User: The target is a bacterial pseudouridine synthase.

Target sequence: MPHIRFRAVRPQDVAVLSEILTPKLAELTEAPVDYFTYEYIQTEFYKNGQIASGDPFIEVHWFDRGQECQDKVAKEITSRVKELIGDKDIVVYFFDLKKSAYYENGNHFG

Starting minibinder sequence: SVEEKIIKLIRKYFGEGAASSPDRAVEKAPEPYGELYEKGFELYRKLIRLMYKKGLLKLAKIFRKAFDALEEKGKYDEAVDLIEKLIEVLENN

Predicted complex (target, then binder):
């Protein structure tokens, strides 16, 4: 159930990243491969009143698995994204979901 | 080498001195090329997977620069043709 959301990454790149990332991320998190979801989020960036280019900003919404696992996941995402789209400042930020606030079909995971 | 063949082919389509393309998401296909956009999307995905499988993902950024330059100039058909030729090189080597 990790939800991985991409800003400033093209839809076709998100599509291929969903295939490249999942085997290793499932291994690192000890989660089934079908838990991972990938979203493309269209984003416009502005600087000094004008449309500007932006650097990839990647959000991982998940249940926390400790800092060591988090570091490994962040490094894997960063490496694959850099290989695919070039040398940019890649931000990966983790949102630690509260289990009792996460509902699926009306039932929470808490 | 396969790497040299890939780089040479990309440069043929891109040309030396071509401006780099903005890194920007493509939200919709041009109306007369809806089928071509869908074809290009799937072939792009296939190409990148082949590069990854062969340990050549580092070449994706060079390819992307050529692809983006062609797309920006309204030459999406040539961009898709480049993908097809790169896939052929990778599958035959």
């Amino acid at each position: 159930m990790p939800h991985i959301r991409f800003r400033a990454v093209r839809p076709q790149d998100v599509a291929v990243l969903s295939e490249i990332l999942t085997p290793k991320l499932a291994e690192l998190t000890e989660a089934p491969v079908d838990y991972f979801t990938y979203e493309y989020i269209q984003t416009e960036f502005y600087k000094n009143g004008q449309i500007a280019s932006g650097d990839p900003f990647i959000e991982v919404h998940w249940f926390d698995r400790g800092q060591e696992c988090q570091d490994k996941v962040a490094k894997e995402i960063t490496s694959r994204v850099k290989e695919l789209i070039g040398d940019k400042d890649i931000v990966v930020y983790f949102f630690d979901l509260k289990k009792s606030a996460y509902y699926e079909n009306g039932n929470h995971f808490g | 080498s396969v790497e040299e063949k890939i780089i040479k082919l990309i440069r043929k389509y891109f040309g030396e001195g071509a401006a780099s393309s903005p890194d920007r998401a493509v939200e919709k296909a041009p109306e007369p090329y809806g089928e071509l956009y869908e074809k290009g999307f799937e072939l792009y995905r296939k190409l990148i997977r082949l590069m990854y499988k062969k340990g050549l993902l580092k070449l994706a950024k060079i390819f992307r620069k050529a692809f983006d330059a062609l797309e920006e100039k309204g030459k999406y058909d040539e961009a898709v043709d480049l993908i097809e030729k790169l896939i052929e090189v990778l599958e035959n080597n």

All structures and binding changes here are computed by a model, not measured.

Binder Arg45, in helix 2, touches target Ala15 and Val16 and forms a salt bridge with Glu19. What does p.Arg45Val do to binding?

Reply: It is predicted to strengthen binding. Val45 touches only target Val16, and binder Arg49 loses its packing against target Glu19. A compact nonpolar side chain probably suits this spot better than a long charged one, even at the cost of a salt bridge. This mutant becomes the template, the best design so far and the base for further replacements.

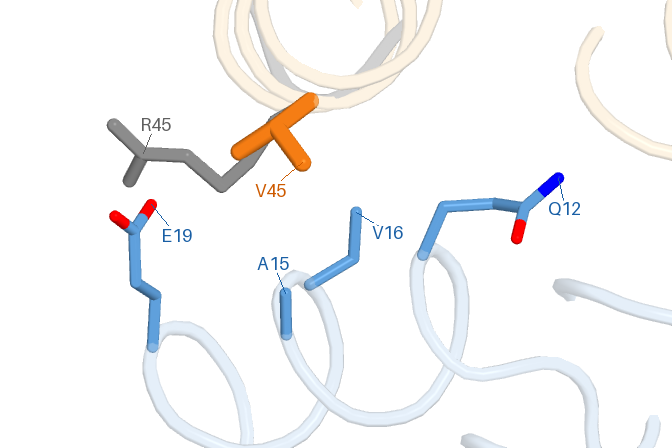
Binder p.Arg45Val, with the old side chain gray, the new one orange, and target Gln12, Ala15, Val16 and Glu19 blue. The close-ups each come from a single predicted structure, whose polar contacts are dashed; the text goes by what most predictions agree on, which may be fewer bonds.

User: Binder Arg64, in helix 3, pairs with target Asp13, touches Ile85 and lies near Arg10. Does p.Arg64Asn bind more tightly or more loosely than the template?

Reply: More tightly, by prediction. Asn64 hydrogen-bonds to target Arg10 and the Leu84 backbone, while binder Tyr44 gains a hydrogen bond to target Arg10 and contact with Val16. Relieving the repulsion between two arginines likely outweighs the lost salt bridge. The replacement is kept.

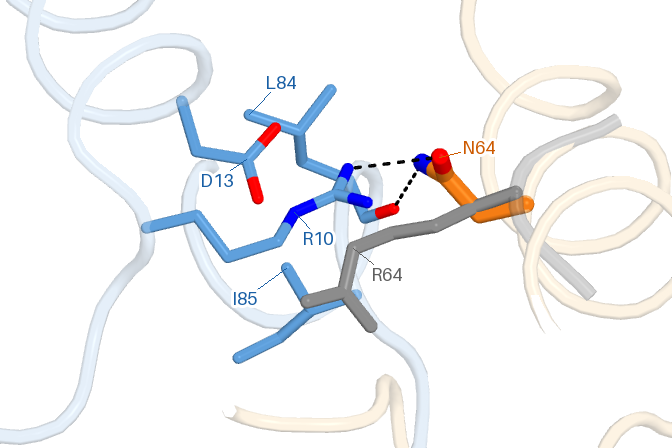
Binder p.Arg64Asn with target Arg10, Asp13, Leu84 and Ile85.

User: Binder Ile48, in helix 2, rests against target Val16 and Leu84; binder Ala66, in helix 3, has no steady target contact. Report the expected outcome of p.Ile48Met with p.Ala66Val.

Reply: Binding is likely improved. Met48 meets the same partners, and Val66 stays off the target. Flexible methionine may fit the nonpolar patch better, or valine may firm up the binder itself, but their effects cannot be separated. Both enter the template.

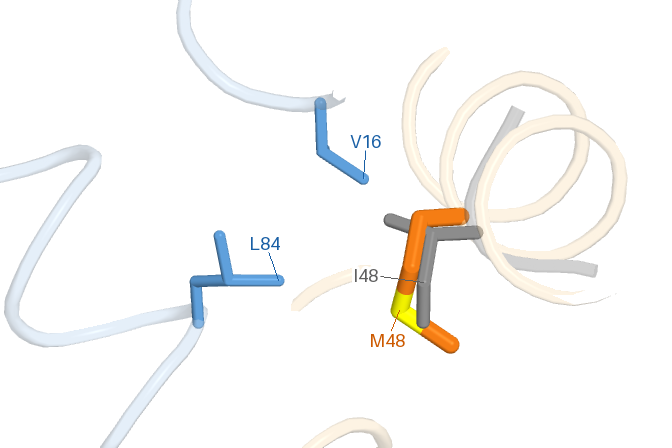
Binder p.Ile48Met with target Val16 and Leu84.

User: Binder Tyr52, in helix 2, lies against target Ile20. Does p.Tyr52Ile strengthen the binder's hold?

Reply: No, predicted binding gets weaker. Ile52 still reaches target Ile20, so the contacts alone do not explain the loss; perhaps a broad ring covers this surface better. The template keeps Tyr52.

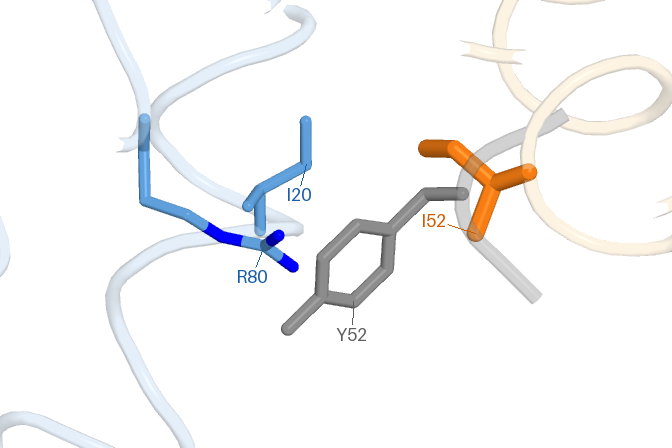
Binder p.Tyr52Ile with target Ile20 and Arg80.

User: Binder Gly34 sits in a loop without steady target contact, and binder Val45 touches target Val16. What do p.Gly34Ser and p.Val45Ala together do to binding?

Reply: They are predicted to weaken it greatly. The binder cannot be placed reliably, so the new contacts are unknown. Alanine may be too short to cover target Val16, or the loop may need glycine's backbone freedom. Neither is kept.

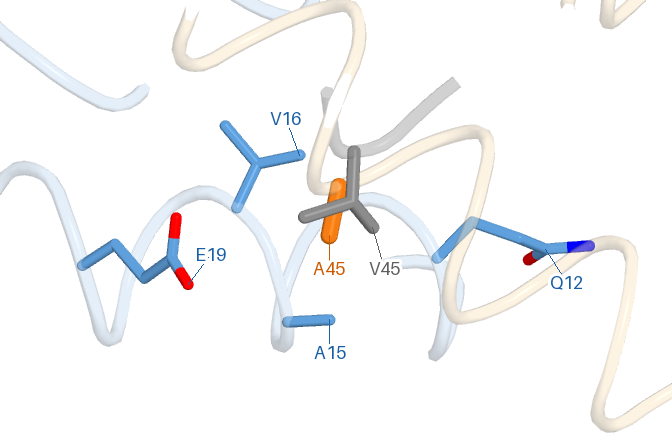
Binder p.Val45Ala with target Gln12, Ala15, Val16 and Glu19.

User: Binder Arg49, in helix 2, forms a salt bridge with target Glu19; binder Lys61, in helix 3, touches target Gly86. Is binding tighter or looser with p.Arg49Asn and p.Lys61Tyr?

Reply: Far looser, as modelled. Asn49 hydrogen-bonds to target Glu19, Tyr61 lies against target Ile85 and Gly86, and the binder shifts. Helix 3 gains contacts with target Arg10, Asp13 and Ile85, but binder Tyr44 loses its hydrogen bond to target Arg10 and its packing against Asp13, and binder Met48 leaves target Leu84. The lost charge pair or the bulky new ring could be responsible. The template stands.

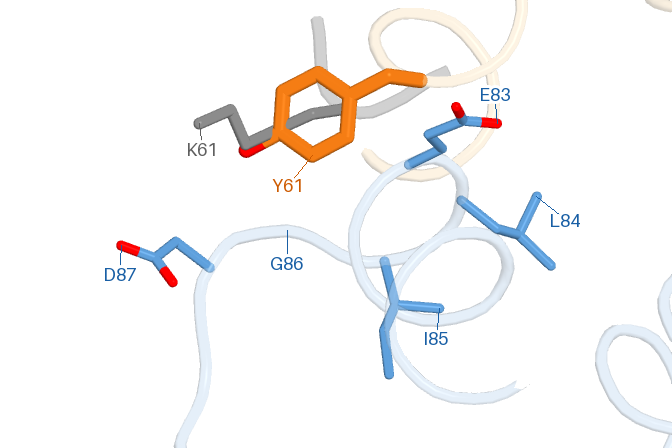
Binder p.Lys61Tyr with target Leu84, Ile85 and Gly86.

User: Binder Phe41, in helix 2, covers target Pro11, Gln12 and Ala15. Report the expected outcome of p.Phe41Met.

Reply: Binding is likely severely impaired. Met41 reaches only target Gln12, and binder Tyr44 loses its packing against target Asp13. The flat ring apparently spans the start of this target helix as a slender chain cannot. Phe41 stays.

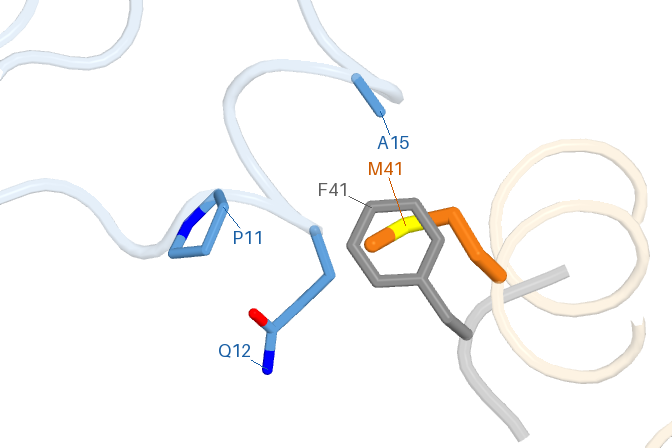
Binder p.Phe41Met with target Pro11, Gln12 and Ala15.

User: Binder Leu57, in helix 3, touches target Glu83. Does p.Leu57Met strengthen the hold?

Reply: No, computed binding stays roughly where it is. Met57 reaches both target Glu83 and Leu84, and the binder shifts, which may offset the added contact. The template is unchanged.

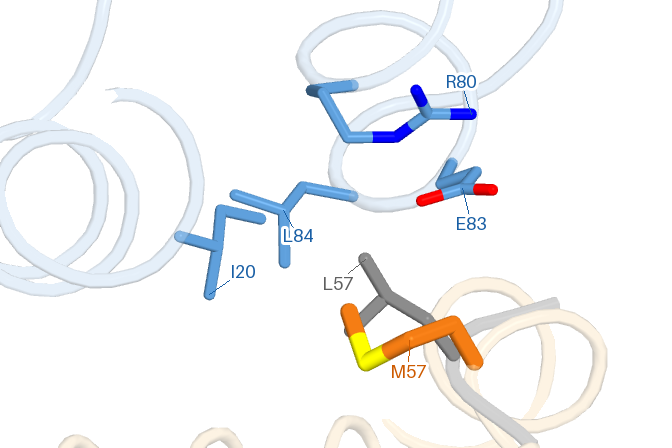
Binder p.Leu57Met with target Ile20, Arg80, Glu83 and Leu84.

User: Binder Phe67, in helix 3, makes no lasting target contact. What does p.Phe67Asp do to binding?

Reply: It strengthens predicted binding. Asp67 forms a salt bridge with target Arg10. Binder Asn64 moves its hydrogen bond from target Arg10 to Asp13 and touches Ile85, while target Leu84 meets binder Tyr52 in place of Met48 and Ala60. The new charge pair probably drives the gain, though the rearrangement may contribute. Asp67 joins the template.

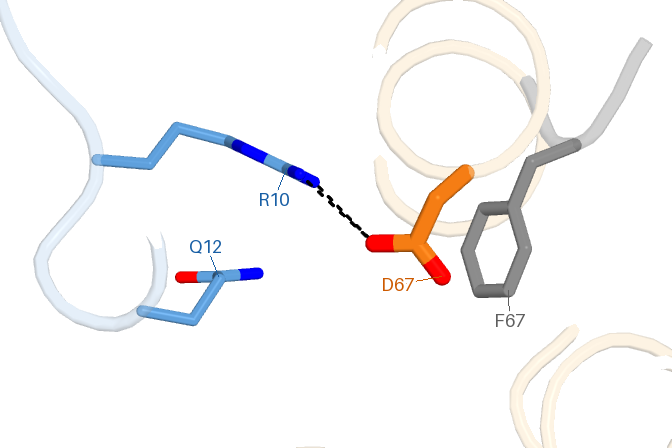
Binder p.Phe67Asp with target Arg10 and Gln12.

User: Binder Phe41 covers target Pro11, Gln12 and Ala15. Binder Tyr44, a turn further along, hydrogen-bonds to target Arg10 and Asp13 and rests against Gln12, Asp13 and Val16. Do p.Phe41Asn and p.Tyr44Asp together tighten or loosen binding?

Reply: They are expected to loosen it greatly, and no dependable bound arrangement emerges. Small polar side chains presumably cannot replace the surface of these rings, and Asp44 might repel target Asp13. Each replacement's share is unknown, and both are dropped.

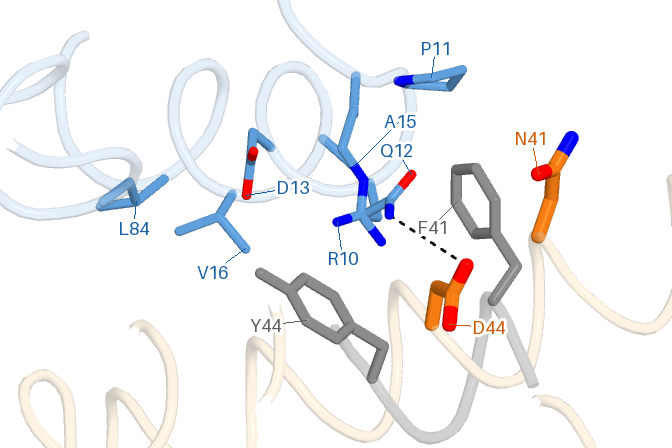
Binder p.Phe41Asn and p.Tyr44Asp with target Arg10, Pro11, Gln12, Asp13, Ala15 and Val16.

User: Binder Tyr44 has those same contacts, and binder Met48 touches target Val16. Report the expected outcome of p.Tyr44Leu with p.Met48Phe.

Reply: Binding is likely much impaired, and the binder's position is too uncertain to assign contacts. Leucine lacks tyrosine's hydrogen-bonding hydroxyl, and a rigid phenylalanine may crowd the space methionine fills; either could explain the loss. The template stays as it is.

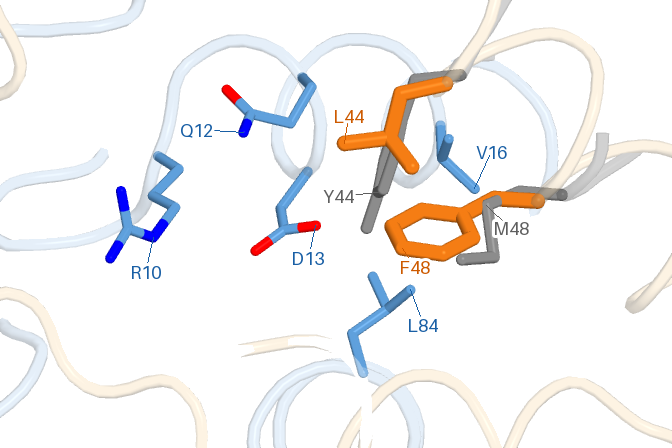
Binder p.Tyr44Leu and p.Met48Phe with target Arg10, Gln12, Asp13, Val16 and Leu84.

User: Binder Phe41 spans target Pro11, Gln12 and Ala15, while binder Leu57 now only grazes target Glu83. Does p.Phe41Tyr with p.Leu57Asn strengthen the hold?

Reply: No, modelled binding gets weaker. Tyr41 keeps target Pro11 and Gln12 but loses Ala15, and Asn57 hydrogen-bonds to target Glu83. The added hydroxyl may displace the ring, although a cost from Asn57 cannot be excluded. Neither is carried forward.

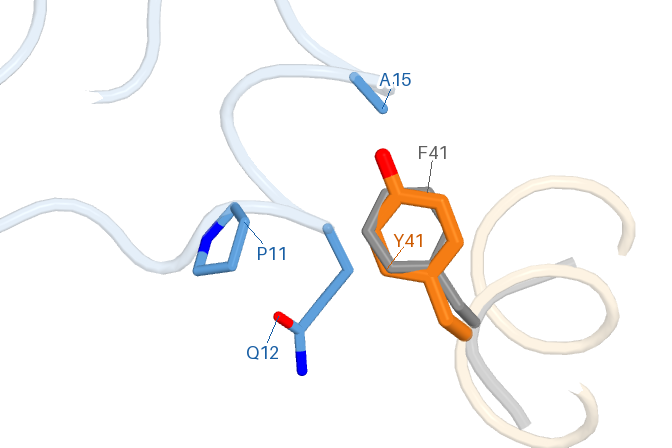
Binder p.Phe41Tyr with target Pro11, Gln12 and Ala15.

User: Binder Lys61 lies against target Gly86. What does p.Lys61Asn do to binding?

Reply: Nothing notable; predicted binding holds steady. Asn61 hydrogen-bonds to the backbone of target Leu84, apparently trading one modest contact for another. The template retains Lys61.

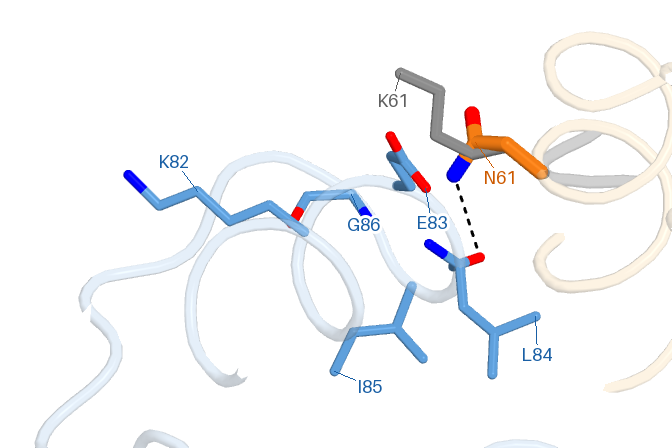
Binder p.Lys61Asn with target Leu84, Ile85 and Gly86.

User: Binder Tyr13, in helix 1, has no steady target contact; binder Asp68, in helix 3, touches target Arg10 and forms a salt bridge with it. Is binding tighter or looser with p.Tyr13Arg and p.Asp68Ala?

Reply: Tighter, according to the prediction. Ala68 still touches target Arg10, and binder Arg13 stays off the interface. The contacts do not explain the gain. Asp68 may be surplus charge beside binder Asp67, or Arg13 may act through the binder's fold or overall charge. Both pass into the template.

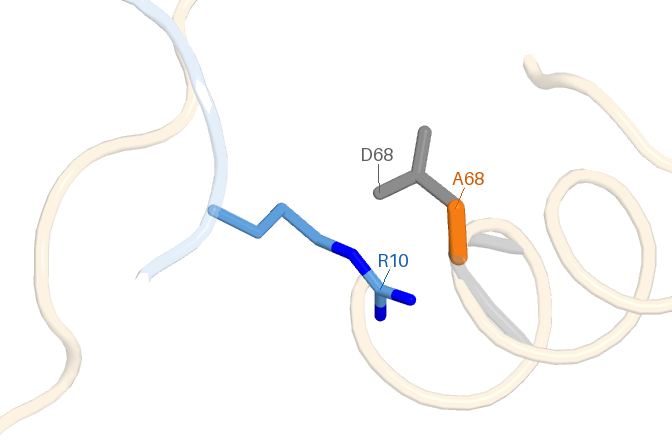
Binder p.Asp68Ala with target Arg10.

User: Binder Val26, in a loop, brushes target Ser53, and binder Leu57 grazes target Glu83. Report the expected outcome of p.Val26Ala with p.Leu57Pro.

Reply: Binding is likely comparable to the template's. Ala26 has no steady partner, and Pro57 rests against target Glu83. Binder Met48 regains target Leu84, while binder Tyr52 leaves it to hydrogen-bond to target Glu83. These small exchanges seem to cancel, and neither replacement is kept.

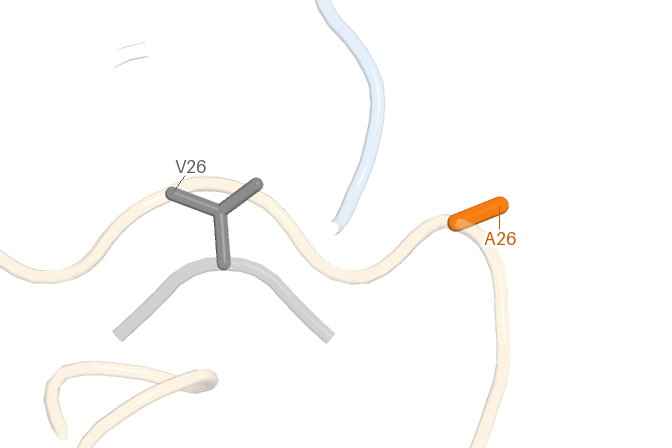
Binder p.Val26Ala, with the old binder overlaid on the new pose and no target residue near enough to draw.

User: Binder Glu38, in helix 2, makes no lasting target contact, and binder Leu57 just reaches target Glu83. Does p.Glu38Gln with p.Leu57Pro strengthen the hold?

Reply: No, expected binding stays about level. Pro57 again meets target Glu83, and target Leu84 touches binder Lys61 instead of Tyr52. Proline is probably tolerated because it sits near the start of helix 3, where its missing backbone hydrogen matters little. The template is unchanged.

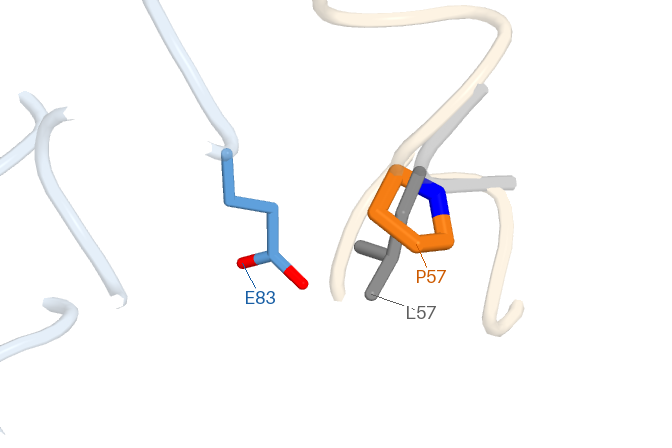
Binder p.Leu57Pro with target Glu83.

User: Binder Ile6, in helix 1, has no steady target contact. Binder Glu71, in helix 3, forms a salt bridge with target Arg10 and a hydrogen bond with Gln12. What do p.Ile6Ala and p.Glu71His do to binding?

Reply: They are predicted to weaken it. His71 only skims target Arg10 and Gln12. Binder Val45 loses target Val16, though binder Met48 regains target Leu84. Losing glutamate's polar contacts is a plausible cause, but Ala6 could also loosen the binder's fold. Both are dropped.

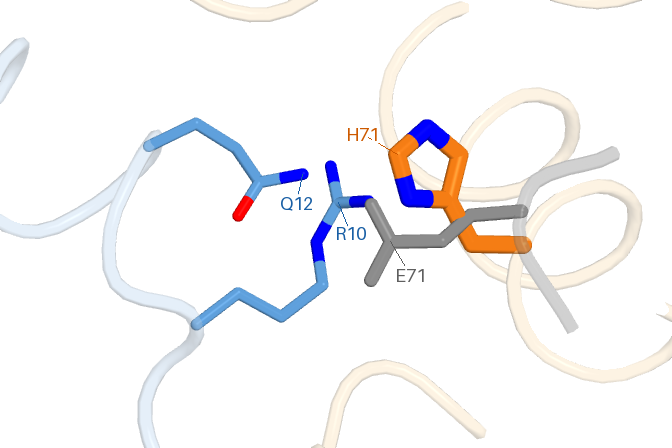
Binder p.Glu71His with target Arg10 and Gln12.

User: Which design is best overall?

Reply: The current template, which is predicted to bind far better than the starting design and has a confidently modelled interface. It carries p.Tyr13Arg, p.Arg45Val, p.Ile48Met, p.Arg64Asn, p.Ala66Val, p.Phe67Asp and p.Asp68Ala.

Final sequence: SVEEKIIKLIRKRFGEGAASSPDRAVEKAPEPYGELYEKGFELYVKLMRLMYKKGLLKLAKIFNKVDAALEEKGKYDEAVDLIEKLIEVLENN

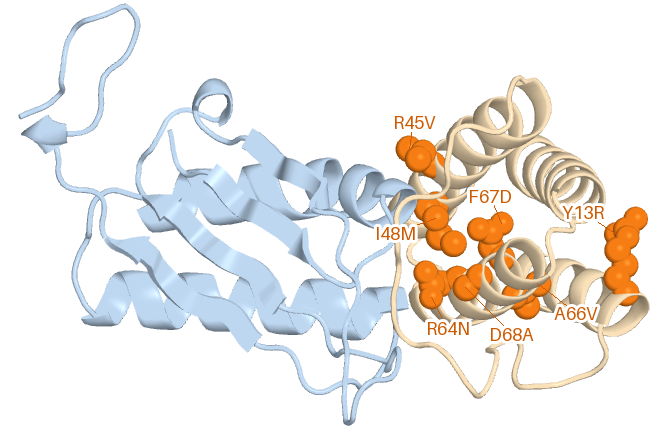
The whole final complex, with the target pale blue, the binder pale orange and side chains that differ from the start as orange spheres.

User: What does this target want from a binder?

Reply: The predictions favor an aromatic and nonpolar face on binder helix 2. Phe41 covers target Pro11, Gln12 and Ala15; Tyr44 hydrogen-bonds to target Arg10 and Asp13; compact Val45 and flexible Met48 meet target Val16; and Tyr52 covers target Ile20 and Leu84. Alongside them, binder Arg49 pairs with target Glu19.

On helix 3, they favor complementing target Arg10 with acidic side chains at binder positions 67 and 71 and a neutral hydrogen-bonding one at 64. Binder position 68 need not be acidic once 67 is, position 57 tolerates methionine or proline, and position 61 accepts asparagine.

They argue against arginine at binder position 45 or 64, and against trading the ring at 41 or 52 for an aliphatic chain. Replacing binder Tyr44, Arg49 or Glu71, shrinking Val45, or putting a ring at 48 or 61 also looks risky, though that evidence comes only from paired replacements.